Reshaping an antibody Fv against the enamine deaminase RidA

The surface that this antibody Fv covered on RidA, an enamine deaminase from Nocardiaceae, ran from an alanine-rich helix across an acidic loop to the charged C-terminal tail. The heavy chain lay mainly against the helix and loop, and the light chain mainly against the tail. All structures here were modeled, and every outcome was predicted from them rather than measured.

Target sequence: MSITAANVNGIADAQSPYPAYVQDQQNIYVSGQVAFDDDGNIVGEGDPAKQTEVAIDRLARVLAAAGSDLDHVVSTTVYLTSADFGSEMNRVWRKKFGQHRPARATVIAGLLDDRLMVEITAIAVAFTKDSE

Starting Fv: VH: EVQLVQSGAEVKKPGSSVKVSCKASGGNFGIYAFSWVRQAPGQGLEWMGGIIIANGNTNYAQKFQGRVTITADESTSTAYMELSSLRSEDTAVYYCARPALGVSSGGDSSISWGQGTLVTVSS VL: NFMLTQPHSVSESPGKTVTISCTRSSGSISRRYIYWYQQRPGSAPTTVIYRDSNRPSGVPDRFSGSIDSSSNSASLTISGLKTEDEADYYCQSINRRSIISVFGGGTKLTVL

This is the structural model for those sequences.
């Protein structure tokens, strides 16, 4: 039984101080996702809906690499830089997660670049069927 | 919805190689996995291998190990399958398929199939 | 390393129900997801069931999939058979982490 850490192209590489995710058995711990493109440029400046969309798409990409998907997300924390962004974030959230409703904390916090408006961390489970 | 369009039919000589492309449109290419599946005339479906786009990991059926290479180019949303050292028994229709991975329960996550690419190997 | 065994052919009358089996030779059928495909002559396969029992958009609800752990098999059930259902049907077992797959041998459904 081992803990594994993995990079994902466009999200984390060997020079990053953190992996894209860490997996312990079936539990997948995803590093915080923000609205970067694959080159590390901020997308959706001033647009909390766009930043939420990009952050969730990056979360989905990490989960795909880890053998999971958005339907298997169990727990999330959403960091917003302003309470004013809550309604737009929720609108995009509903579109992306559909009928699945992971547990969520939503909090107001500063982010490392003042152009970032949304950050999402997640814990997911790997697909319930085994690999052989 | 995701559509998969494959490259056109090819006629090849024994000992040569073929590279079939599969361009995806719609959806989020970076969260997909692709399988390559072939079907010889009058025969069933045979899995050849696949790729997980997000990390580039590939797996191949043992029968094709050493002859098949599956790759992808995210900038063009295209997956590729290359089969080398072709023999007459490699004559088949080659399909790319996207398994239902990585979409939420609220979206249509059905597997998509390409239209197929006929590869004929004849001397 | 396992095989998926399907009957070579099945037939049934319009309006009736047919069940196509897919039996795993070793290890549990429940360890991987089962997919079902329909293929008409000259056409690419299309998905009728994914992840054991889910129907893609556009597939009629008369198609259903199930898993029976006691017989180590999956089943595709088609009720209210129509002549347009005449096709070849394949099951597939997919490991979602590695995408390593096994196909069943296929079943020709004839609607009499």
């Amino acid at each position: 039984m081992s803990i594994t850490a993995a990079n994902v192209n466009g999200i984390a590489d060997a020079q990053s101080p953190y992996p894209a995710y860490v997996q312990d058995q079936q539990n997948i711990y995803v590093s915080g996702q923000v609205a970067f493109d694959d080159d590390g440029n901020i997308v959706g400046e001033g647009d909390p809906a766009k930043q939420t969309e990009v952050a969730i798409d990056r979360l989905a990409r990490v989960l795909a690499a880890a053998g999971s998907d958005l339907d298997h997300v169990v727990s999330t924390t959403v960091y917003l830089t302003s309470a004013d962004f809550g309604s737009e974030m929720n609108r995009v959230w509903r579109k992306k997660f559909g009928q699945h409703r992971p547990a969520r904390a939503t909090v107001i916090a500063g982010l490392l670049d003042d152009r970032l408006m949304v950050e999402i961390t997640a814990i997911a489970v790997a697909f319930t069927k085994d690999s052989e | 919805e995701v559509q998969l369009v494959q490259s056109g039919a090819e006629v090849k000589k024994p000992g040569s190689s073929v590279k079939v492309s599969c361009k995806a449109s719609g959806g989020n290419f970076g969260i997909y996995a692709f399988s390559w599946v072939r079907q010889a005339p009058g025969q069933g479906l045979e899995w050849m291998g696949g790729i997980i786009i997000a990390n580039g990991n590939t797996n191949y059926a043992q029968k094709f190990q050493g002859r098949v290479t599956i790759t992808a180019d995210e900038s063009t949303s295209t997956a590729y399958m290359e089969l080398s050292s072709l023999r007459s028994e490699d004559t088949a229709v080659y399909y790319c398929a996207r398994p239902a991975l990585g979409v939420s329960s609220g979206g249509d996550s059905s597997i998509s199939w390409g239209q197929g690419t006929l590869v004929t190997v004849s001397s | 390393n396992f095989m998926l065994t399907q009957p070579h052919s099945v037939s049934e009358s319009p309006g009736k129900t047919v069940t196509i089996s897919c039996t795993r030779s070793s290890g549990s059928i429940s360890r991987r997801y089962i997919y079902w495909y329909q293929q008409r002559p000259g056409s690419a396969p299309t998905t009728v069931i994914y992840r054991d029992s889910n129907r893609p958009s556009g597939v009629p609800d008369r198609f259903s999939g199930s898993i029976d752990s006691s017989s180590n098999s999956a089943s595709l059930t088609i009720s209210g058979l129509k002549t347009e259902d005449e096709a070849d049907y394949y099951c597939q077992s997919i490991n979602r982490r590695s995408i390593i797959s096994v196909f069943g041998g296929g079943t020709k459904l004839t609607v009499l």

Residues are numbered sequentially along each chain, not by an antibody numbering scheme. Each variant was built on the incumbent, the best design up to that point, and compared with it.

Heavy-chain G30W with light-chain D52Q+N95T gave a large predicted loss. Light-chain Asp52 had formed a salt bridge with target Lys129, while the other two positions had only grazed RidA. A neutral glutamine cannot preserve that charge pairing, and tryptophan needs far more room than glycine. Either could have mattered, but the variant could not be placed reliably on the target, so the cause remained open.

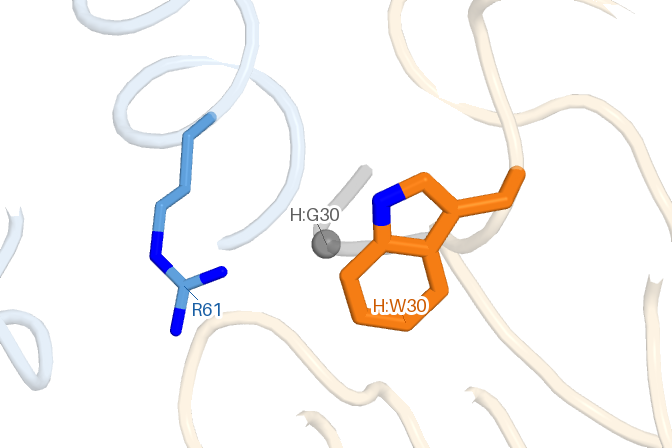
Heavy-chain G30W near target Arg61, overlaid on the earlier design's pose, with the old side chain gray, the new one orange and target residues blue. Here and below, any dashes link polar atoms that lie close in one sampled model; the text goes by what most predictions agree on, which may be fewer bonds.

Heavy-chain I52L with light-chain R96H ranked higher and became the incumbent. Leucine, like isoleucine, only brushed target Ala64. Histidine kept the packing against target Phe127 but gave up arginine's salt bridge to Asp69, and heavy-chain Ala54 lost its packing on target Arg61. These contacts did not explain the gain, and neither change could be credited alone.

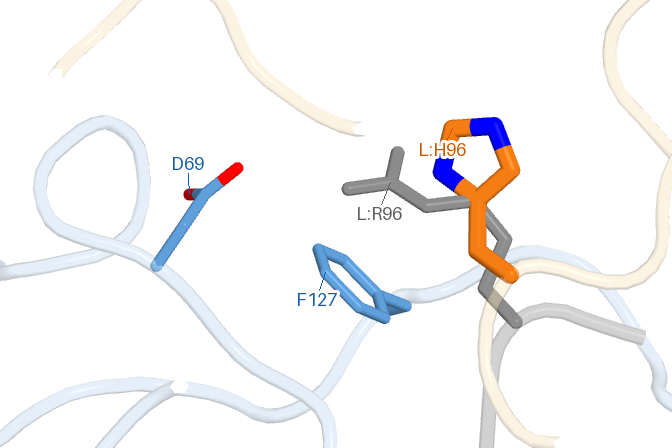
Light-chain R96H beside target Asp69 and Phe127.

With light-chain R32H+H96R, predicted binding was reduced. Arg96 recovered the salt bridge to target Asp69 and also contacted Asp130. However, the shorter, mostly neutral His32 lost the salt bridge to target Glu132, and neighboring light-chain Arg31 lost a backbone hydrogen bond with target Asp130. The losses along the tail may have outweighed the restored charge pair in this combination.

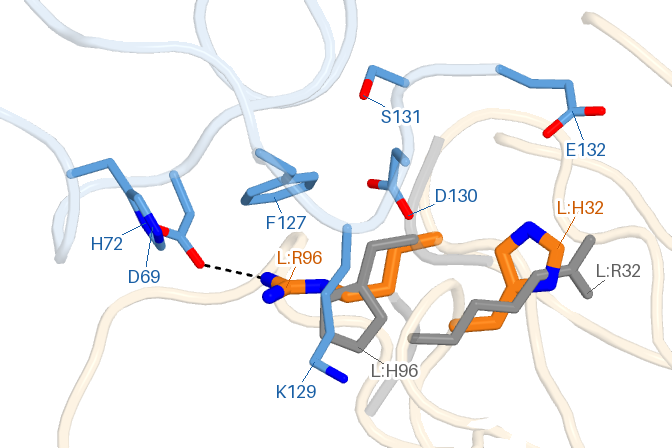
Light-chain R32H+H96R with target Asp69, Phe127, Lys129, Asp130 and Glu132.

Light-chain R32K left predicted binding essentially unchanged and was not kept. Arginine had rested against target Glu132 and paired with its charge, whereas Lys32 made a backbone hydrogen bond to target Lys129. Keeping a positive charge thus did not keep the salt bridge, although the new contact may have compensated.

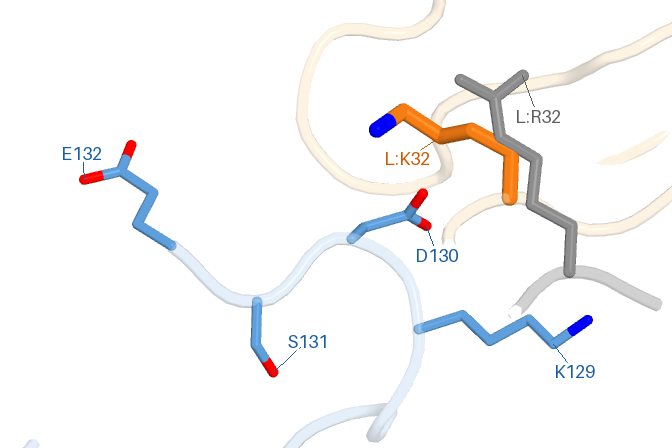
Light-chain R32K beside the target stretch from Lys129 to Glu132.

Light-chain R32H alone ranked level with the incumbent, which stayed. Target Glu132 lost its salt bridges to light-chain positions 24 and 32, and the backbone bond from light-chain Arg31 to target Asp130 disappeared, while heavy-chain Ala54 regained its packing on target Arg61. Pairing with Glu132 therefore appeared dispensable, and R32H by itself did not account for the loss predicted for R32H+H96R.

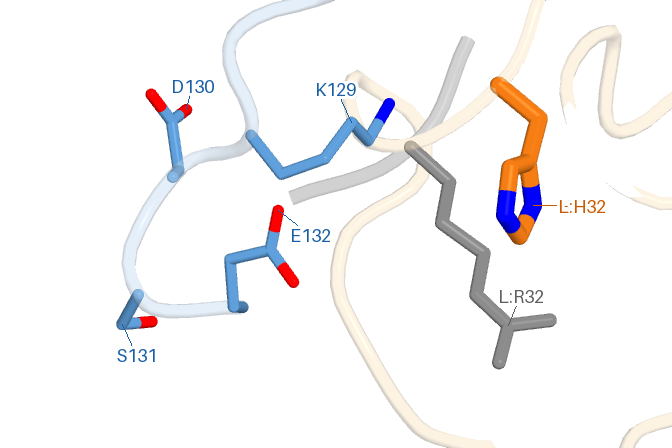
Light-chain R32H with target Lys129, Asp130, Ser131 and Glu132.

Heavy-chain G107S with light-chain H96R was expected neither to help nor to hurt, and was set aside. Heavy-chain position 107 made no lasting contact as either residue. Light-chain Arg96 still lay against target Phe127, and added a salt bridge to Asp69 along with packing and a backbone hydrogen bond to Asp130. Why this richer network brought no advantage was unclear.

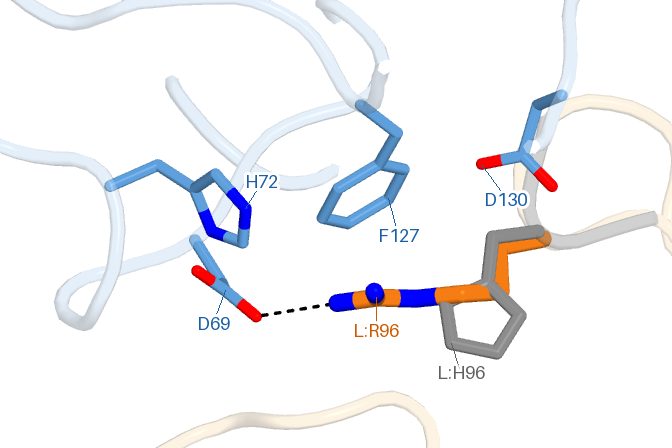
Light-chain H96R among target Asp69, His72, Phe127 and Asp130.

Heavy-chain P99M+G106S+G107S, all in CDR-H3, produced a predicted gain and was carried forward. None of the original residues had touched RidA steadily, nor did Met99. Ser106 now skimmed target Phe97, Gly98 and Gln99, and Ser107 skimmed target Lys95 and Lys96.

The firmer additions lay elsewhere. Heavy-chain Gly102 formed a backbone-to-backbone hydrogen bond with target Leu70, heavy-chain Ser104 bonded to target Asp71, and light-chain Arg97 settled against target Asp130, although heavy-chain Ile31 and Ala54 stopped packing on target Ala64. Replacing proline and glycine alters the shapes a backbone can adopt, so the three changes together may have seated CDR-H3 better against the acidic loop.

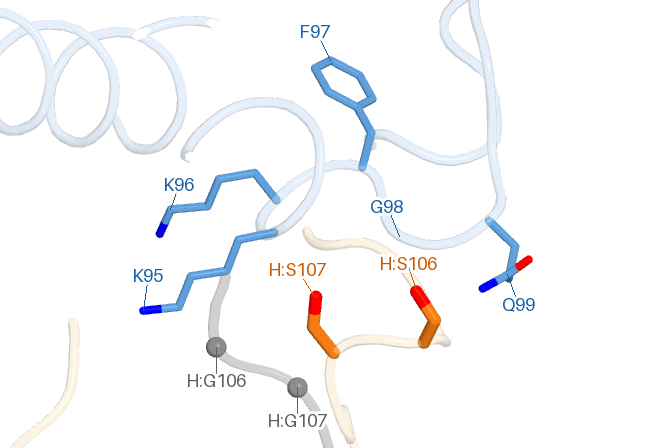
Heavy-chain G106S+G107S beside target Lys95 through Gln99, with the old binder laid onto the new pose.

Light-chain S28N made no appreciable difference to predicted affinity and was not adopted. Serine had made no steady contact, and asparagine only just reached target Glu132. Light-chain Arg97 meanwhile shifted its packing from target Asp130 to Gly67. A swap between small polar residues at the rim probably had little to offer.

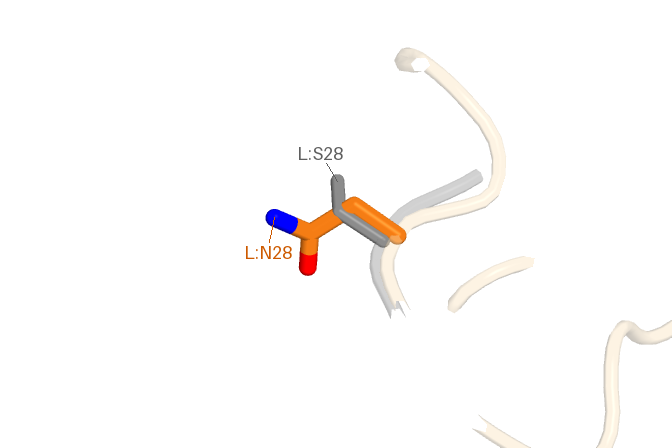
Light-chain S28N, with no target residue near enough to be drawn.

Heavy-chain A54W+V103K+S107W ranked far lower. Ala54 had fitted against target Arg61 and Ala65 on the helix. Val103 had lightly touched target Ala60, Asp69 and Leu70, and Ser107 had lain at the edge of the site. All three replacements were larger, making crowding plausible, but no dependable pose emerged to show which one mattered.

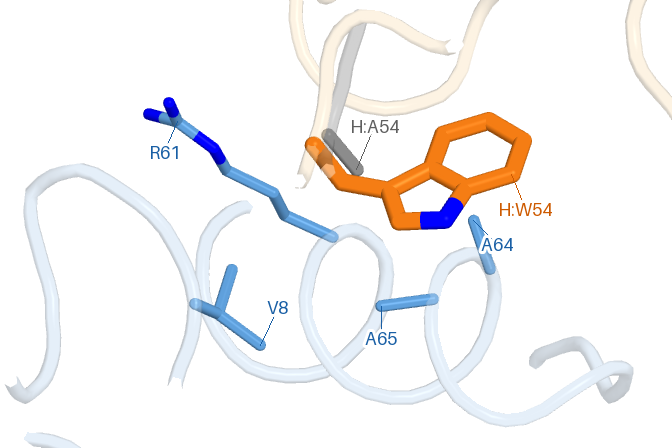
Heavy-chain A54W with target Val8, Arg61, Ala64 and Ala65.

For heavy-chain S105K, predicted binding was about the same, so serine stayed. Ser105 had hydrogen-bonded to target Asp71 through both backbone and side chain. Lysine kept only the backbone bond and formed no salt bridge despite its charge, suggesting that the main chain mattered more than the hydroxyl here.

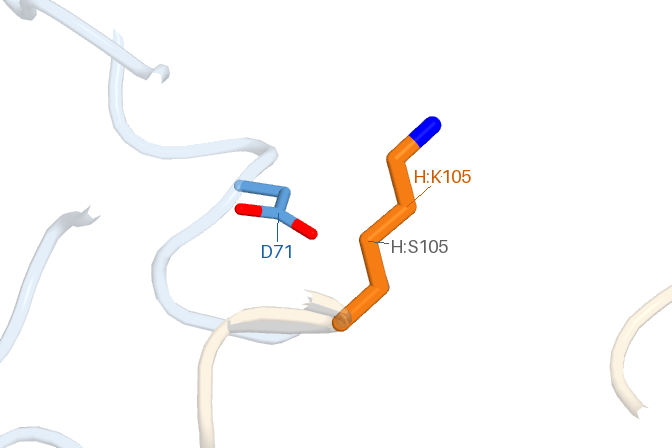
Heavy-chain S105K next to target Asp71.

Heavy-chain G102P was expected to hurt severely. Glycine's backbone hydrogen bond with target Leu70 gave way to proline packing against Asp69, and heavy-chain Ser104 and Ser105 both lost side-chain bonds to target Asp71. New packing elsewhere, on target Ala64 and Asp130, did not make up for this. Proline has no amide hydrogen and restricts backbone angles, so it probably disturbed the loop shape that supported these bonds.

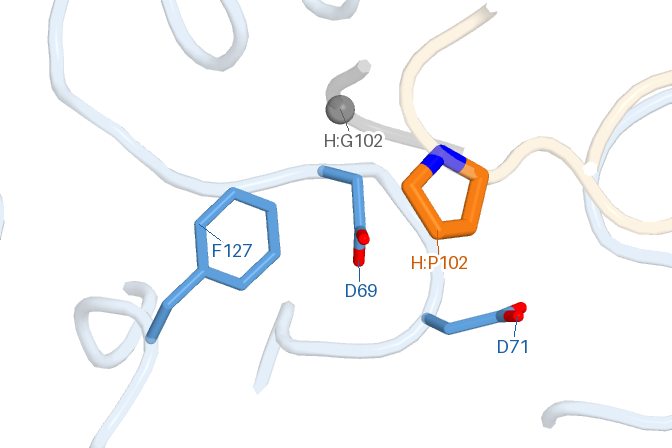
Heavy-chain G102P near target Asp69, Asp71 and Phe127, with the old binder laid onto the new pose.

Predicted affinity was far lower for heavy-chain G102A with light-chain D52L+H96V. In the incumbent, these positions had respectively supplied the backbone bond to target Leu70, the salt bridge to Lys129, and contacts with Phe127 and Asp130. The variant had no trustworthy pose. Constraining the glycine position or putting hydrophobic groups beside the charged tail could each have contributed.

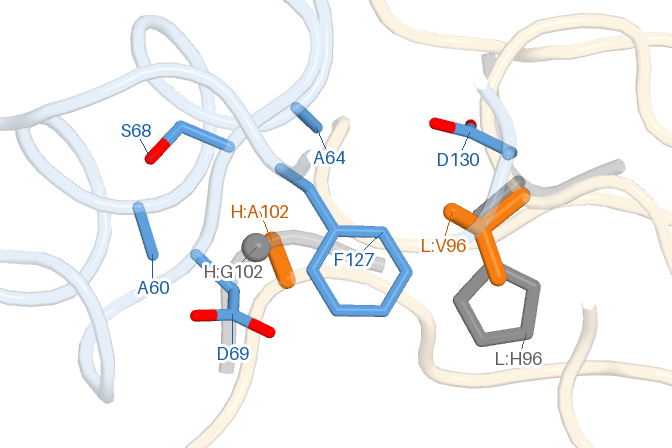
Heavy-chain G102A and light-chain H96V with target Ala64, Ser68, Asp69, Phe127 and Asp130.

Light-chain H96R on its own improved predicted binding and gave the new incumbent. Histidine had rested on target Phe127 and made a backbone hydrogen bond to Asp130. Arginine packed against both and formed salt bridges with target Asp69 and Asp130, while light-chain Arg51 lost its own bridge to Asp69. A long, positive side chain suits an aromatic ring flanked by acids. Yet the same change had brought no gain in earlier combinations, so its value may have depended on the remodeled CDR-H3.

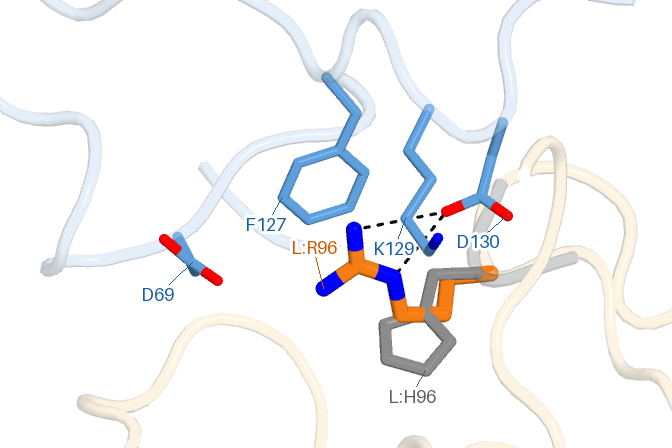
Light-chain H96R with target Asp69, Phe127, Lys129 and Asp130.

A large predicted loss followed light-chain R97W. Arginine had hydrogen-bonded to the backbone of target Phe127 and lain against Asp130. Tryptophan instead packed on target Gly67, Phe127 and Thr128 without that bond. Light-chain Ser30 and Tyr33 also lost their contacts with target Lys129, and heavy-chain Leu101 its packing on target Ala64. The rigid ring seemed to gain local contact at the expense of the wider fit.

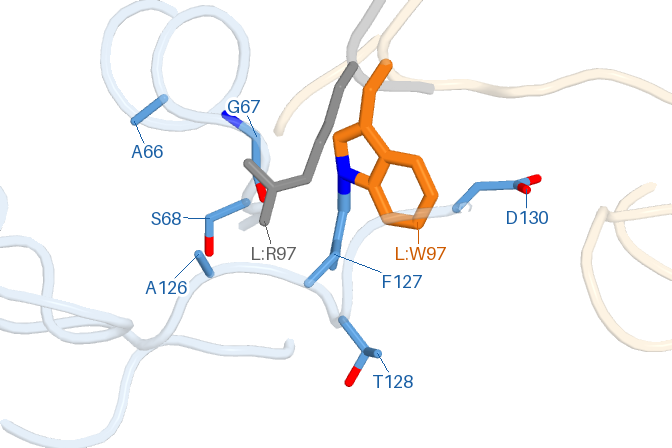
Light-chain R97W among target Gly67, Phe127, Thr128 and Asp130.

Heavy-chain G30Y+I53E ranked far below the incumbent. Tyr30 reached target Asp57, where glycine had only grazed Arg61, and Glu53 lost isoleucine's faint contacts with target Asn9 and Arg61. Their neighbors suffered too: heavy-chain Ile31 came off target Ala60, and heavy-chain Ala54 lost its backbone bond with target Asn9 and its packing on Arg61. Added bulk, added charge or both may have displaced these loops from the helix.

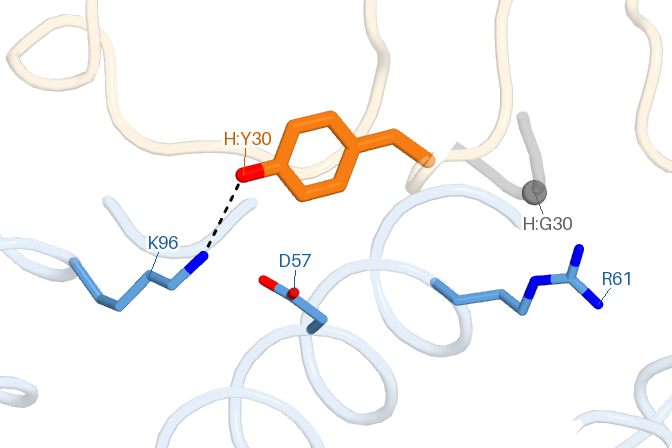
Heavy-chain G30Y with target Asp57, Arg61 and Lys96.

Heavy-chain S106V with light-chain R31K was predicted to be neutral and was not retained. Val106 packed on target Gly98, which serine had merely skimmed, but heavy-chain Ser104 lost a hydrogen bond to the backbone of target Phe97. Light-chain Lys31 kept arginine's packing against target Glu132 and added a backbone bond with Asp130. These modest exchanges may have canceled out.

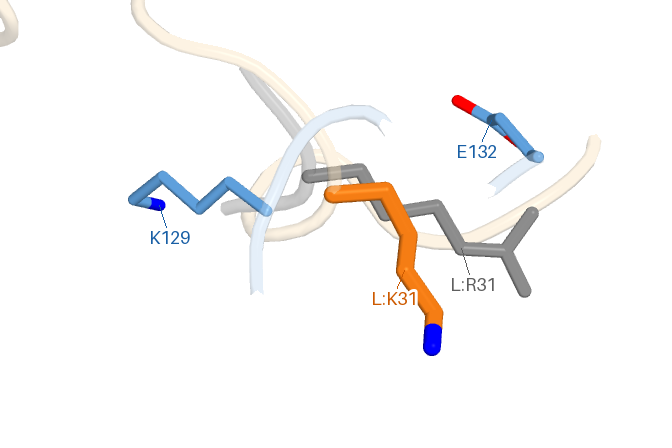
Light-chain R31K beside target Lys129 and Glu132.

Heavy-chain N28K+A54L with light-chain R97W sharply reduced predicted binding. Heavy-chain Asn28 had scarcely reached target Asp57, but heavy-chain Ala54 had engaged target Asn9, Arg61 and Ala65, and light-chain Arg97 had held the tail. No reliable pose was found. R97W had caused a large predicted loss alone and may have sufficed here, leaving the effects of the other changes unknown.

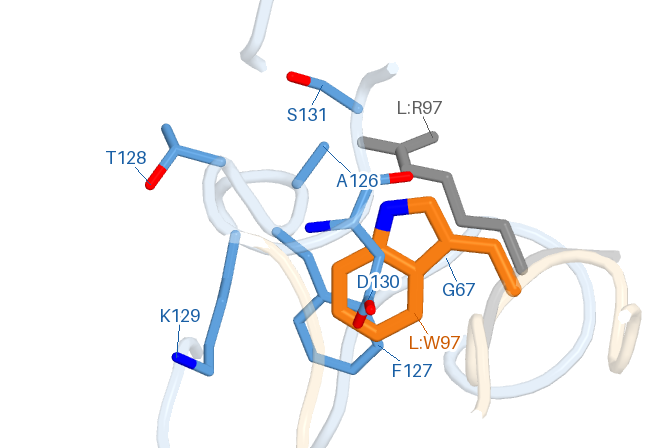
Light-chain R97W near target Gly67, Phe127 and Asp130, overlaid on the earlier design's pose.

The best design overall was the incumbent established by the lone light-chain H96R change, and it ranked far higher than the start. It carried heavy-chain I52L+P99M+G106S+G107S. Because light-chain position 96 had returned to arginine, the light chain ended exactly as it began.

Final Fv: VH: EVQLVQSGAEVKKPGSSVKVSCKASGGNFGIYAFSWVRQAPGQGLEWMGGILIANGNTNYAQKFQGRVTITADESTSTAYMELSSLRSEDTAVYYCARMALGVSSSSDSSISWGQGTLVTVSS VL: NFMLTQPHSVSESPGKTVTISCTRSSGSISRRYIYWYQQRPGSAPTTVIYRDSNRPSGVPDRFSGSIDSSSNSASLTISGLKTEDEADYYCQSINRRSIISVFGGGTKLTVL

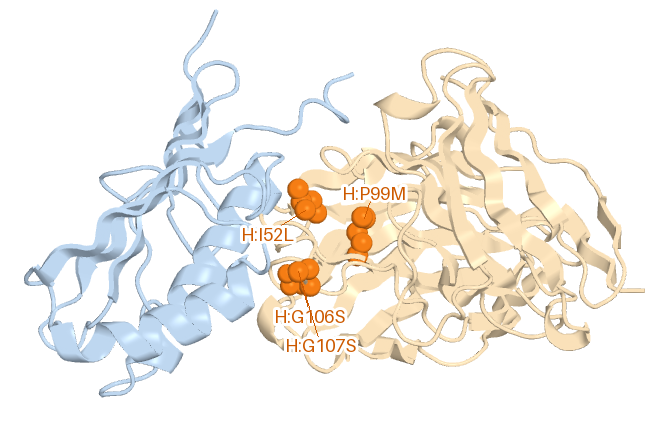
The whole final complex, with the target pale blue, the binder pale orange and the side chains that differ from the start shown as orange spheres.

In the confidently modeled final interface, each part of the RidA surface called for different chemistry. At the acidic loop, the predictions favored a CDR-H3 shaped for hydrogen bonding, with heavy-chain Gly102 meeting the backbone of target Leu70 and heavy-chain Ser104 and Ser105 meeting target Asp71. Position 105 also tolerated lysine. This network filled out after changes at residues that hardly touched the target themselves. Along the helix, the favored design used aliphatic side chains at heavy-chain Ile31, Ala54 and Leu101, with heavy-chain Glu74 pairing with target Arg61.

At the tail, the predictions favored arginine at light-chain position 97 and, with the remodeled CDR-H3, at position 96, where it bridged target Asp69 and Asp130 while resting on Phe127. The salt bridge from light-chain position 32 to target Glu132 appeared optional. The clearest things to avoid were proline at heavy-chain position 102 and tryptophan at light-chain position 97. Bulky residues at heavy-chain positions 30 and 54, and removal of the charge at light-chain Asp52, also accompanied large predicted losses, but were only ever tried alongside other changes.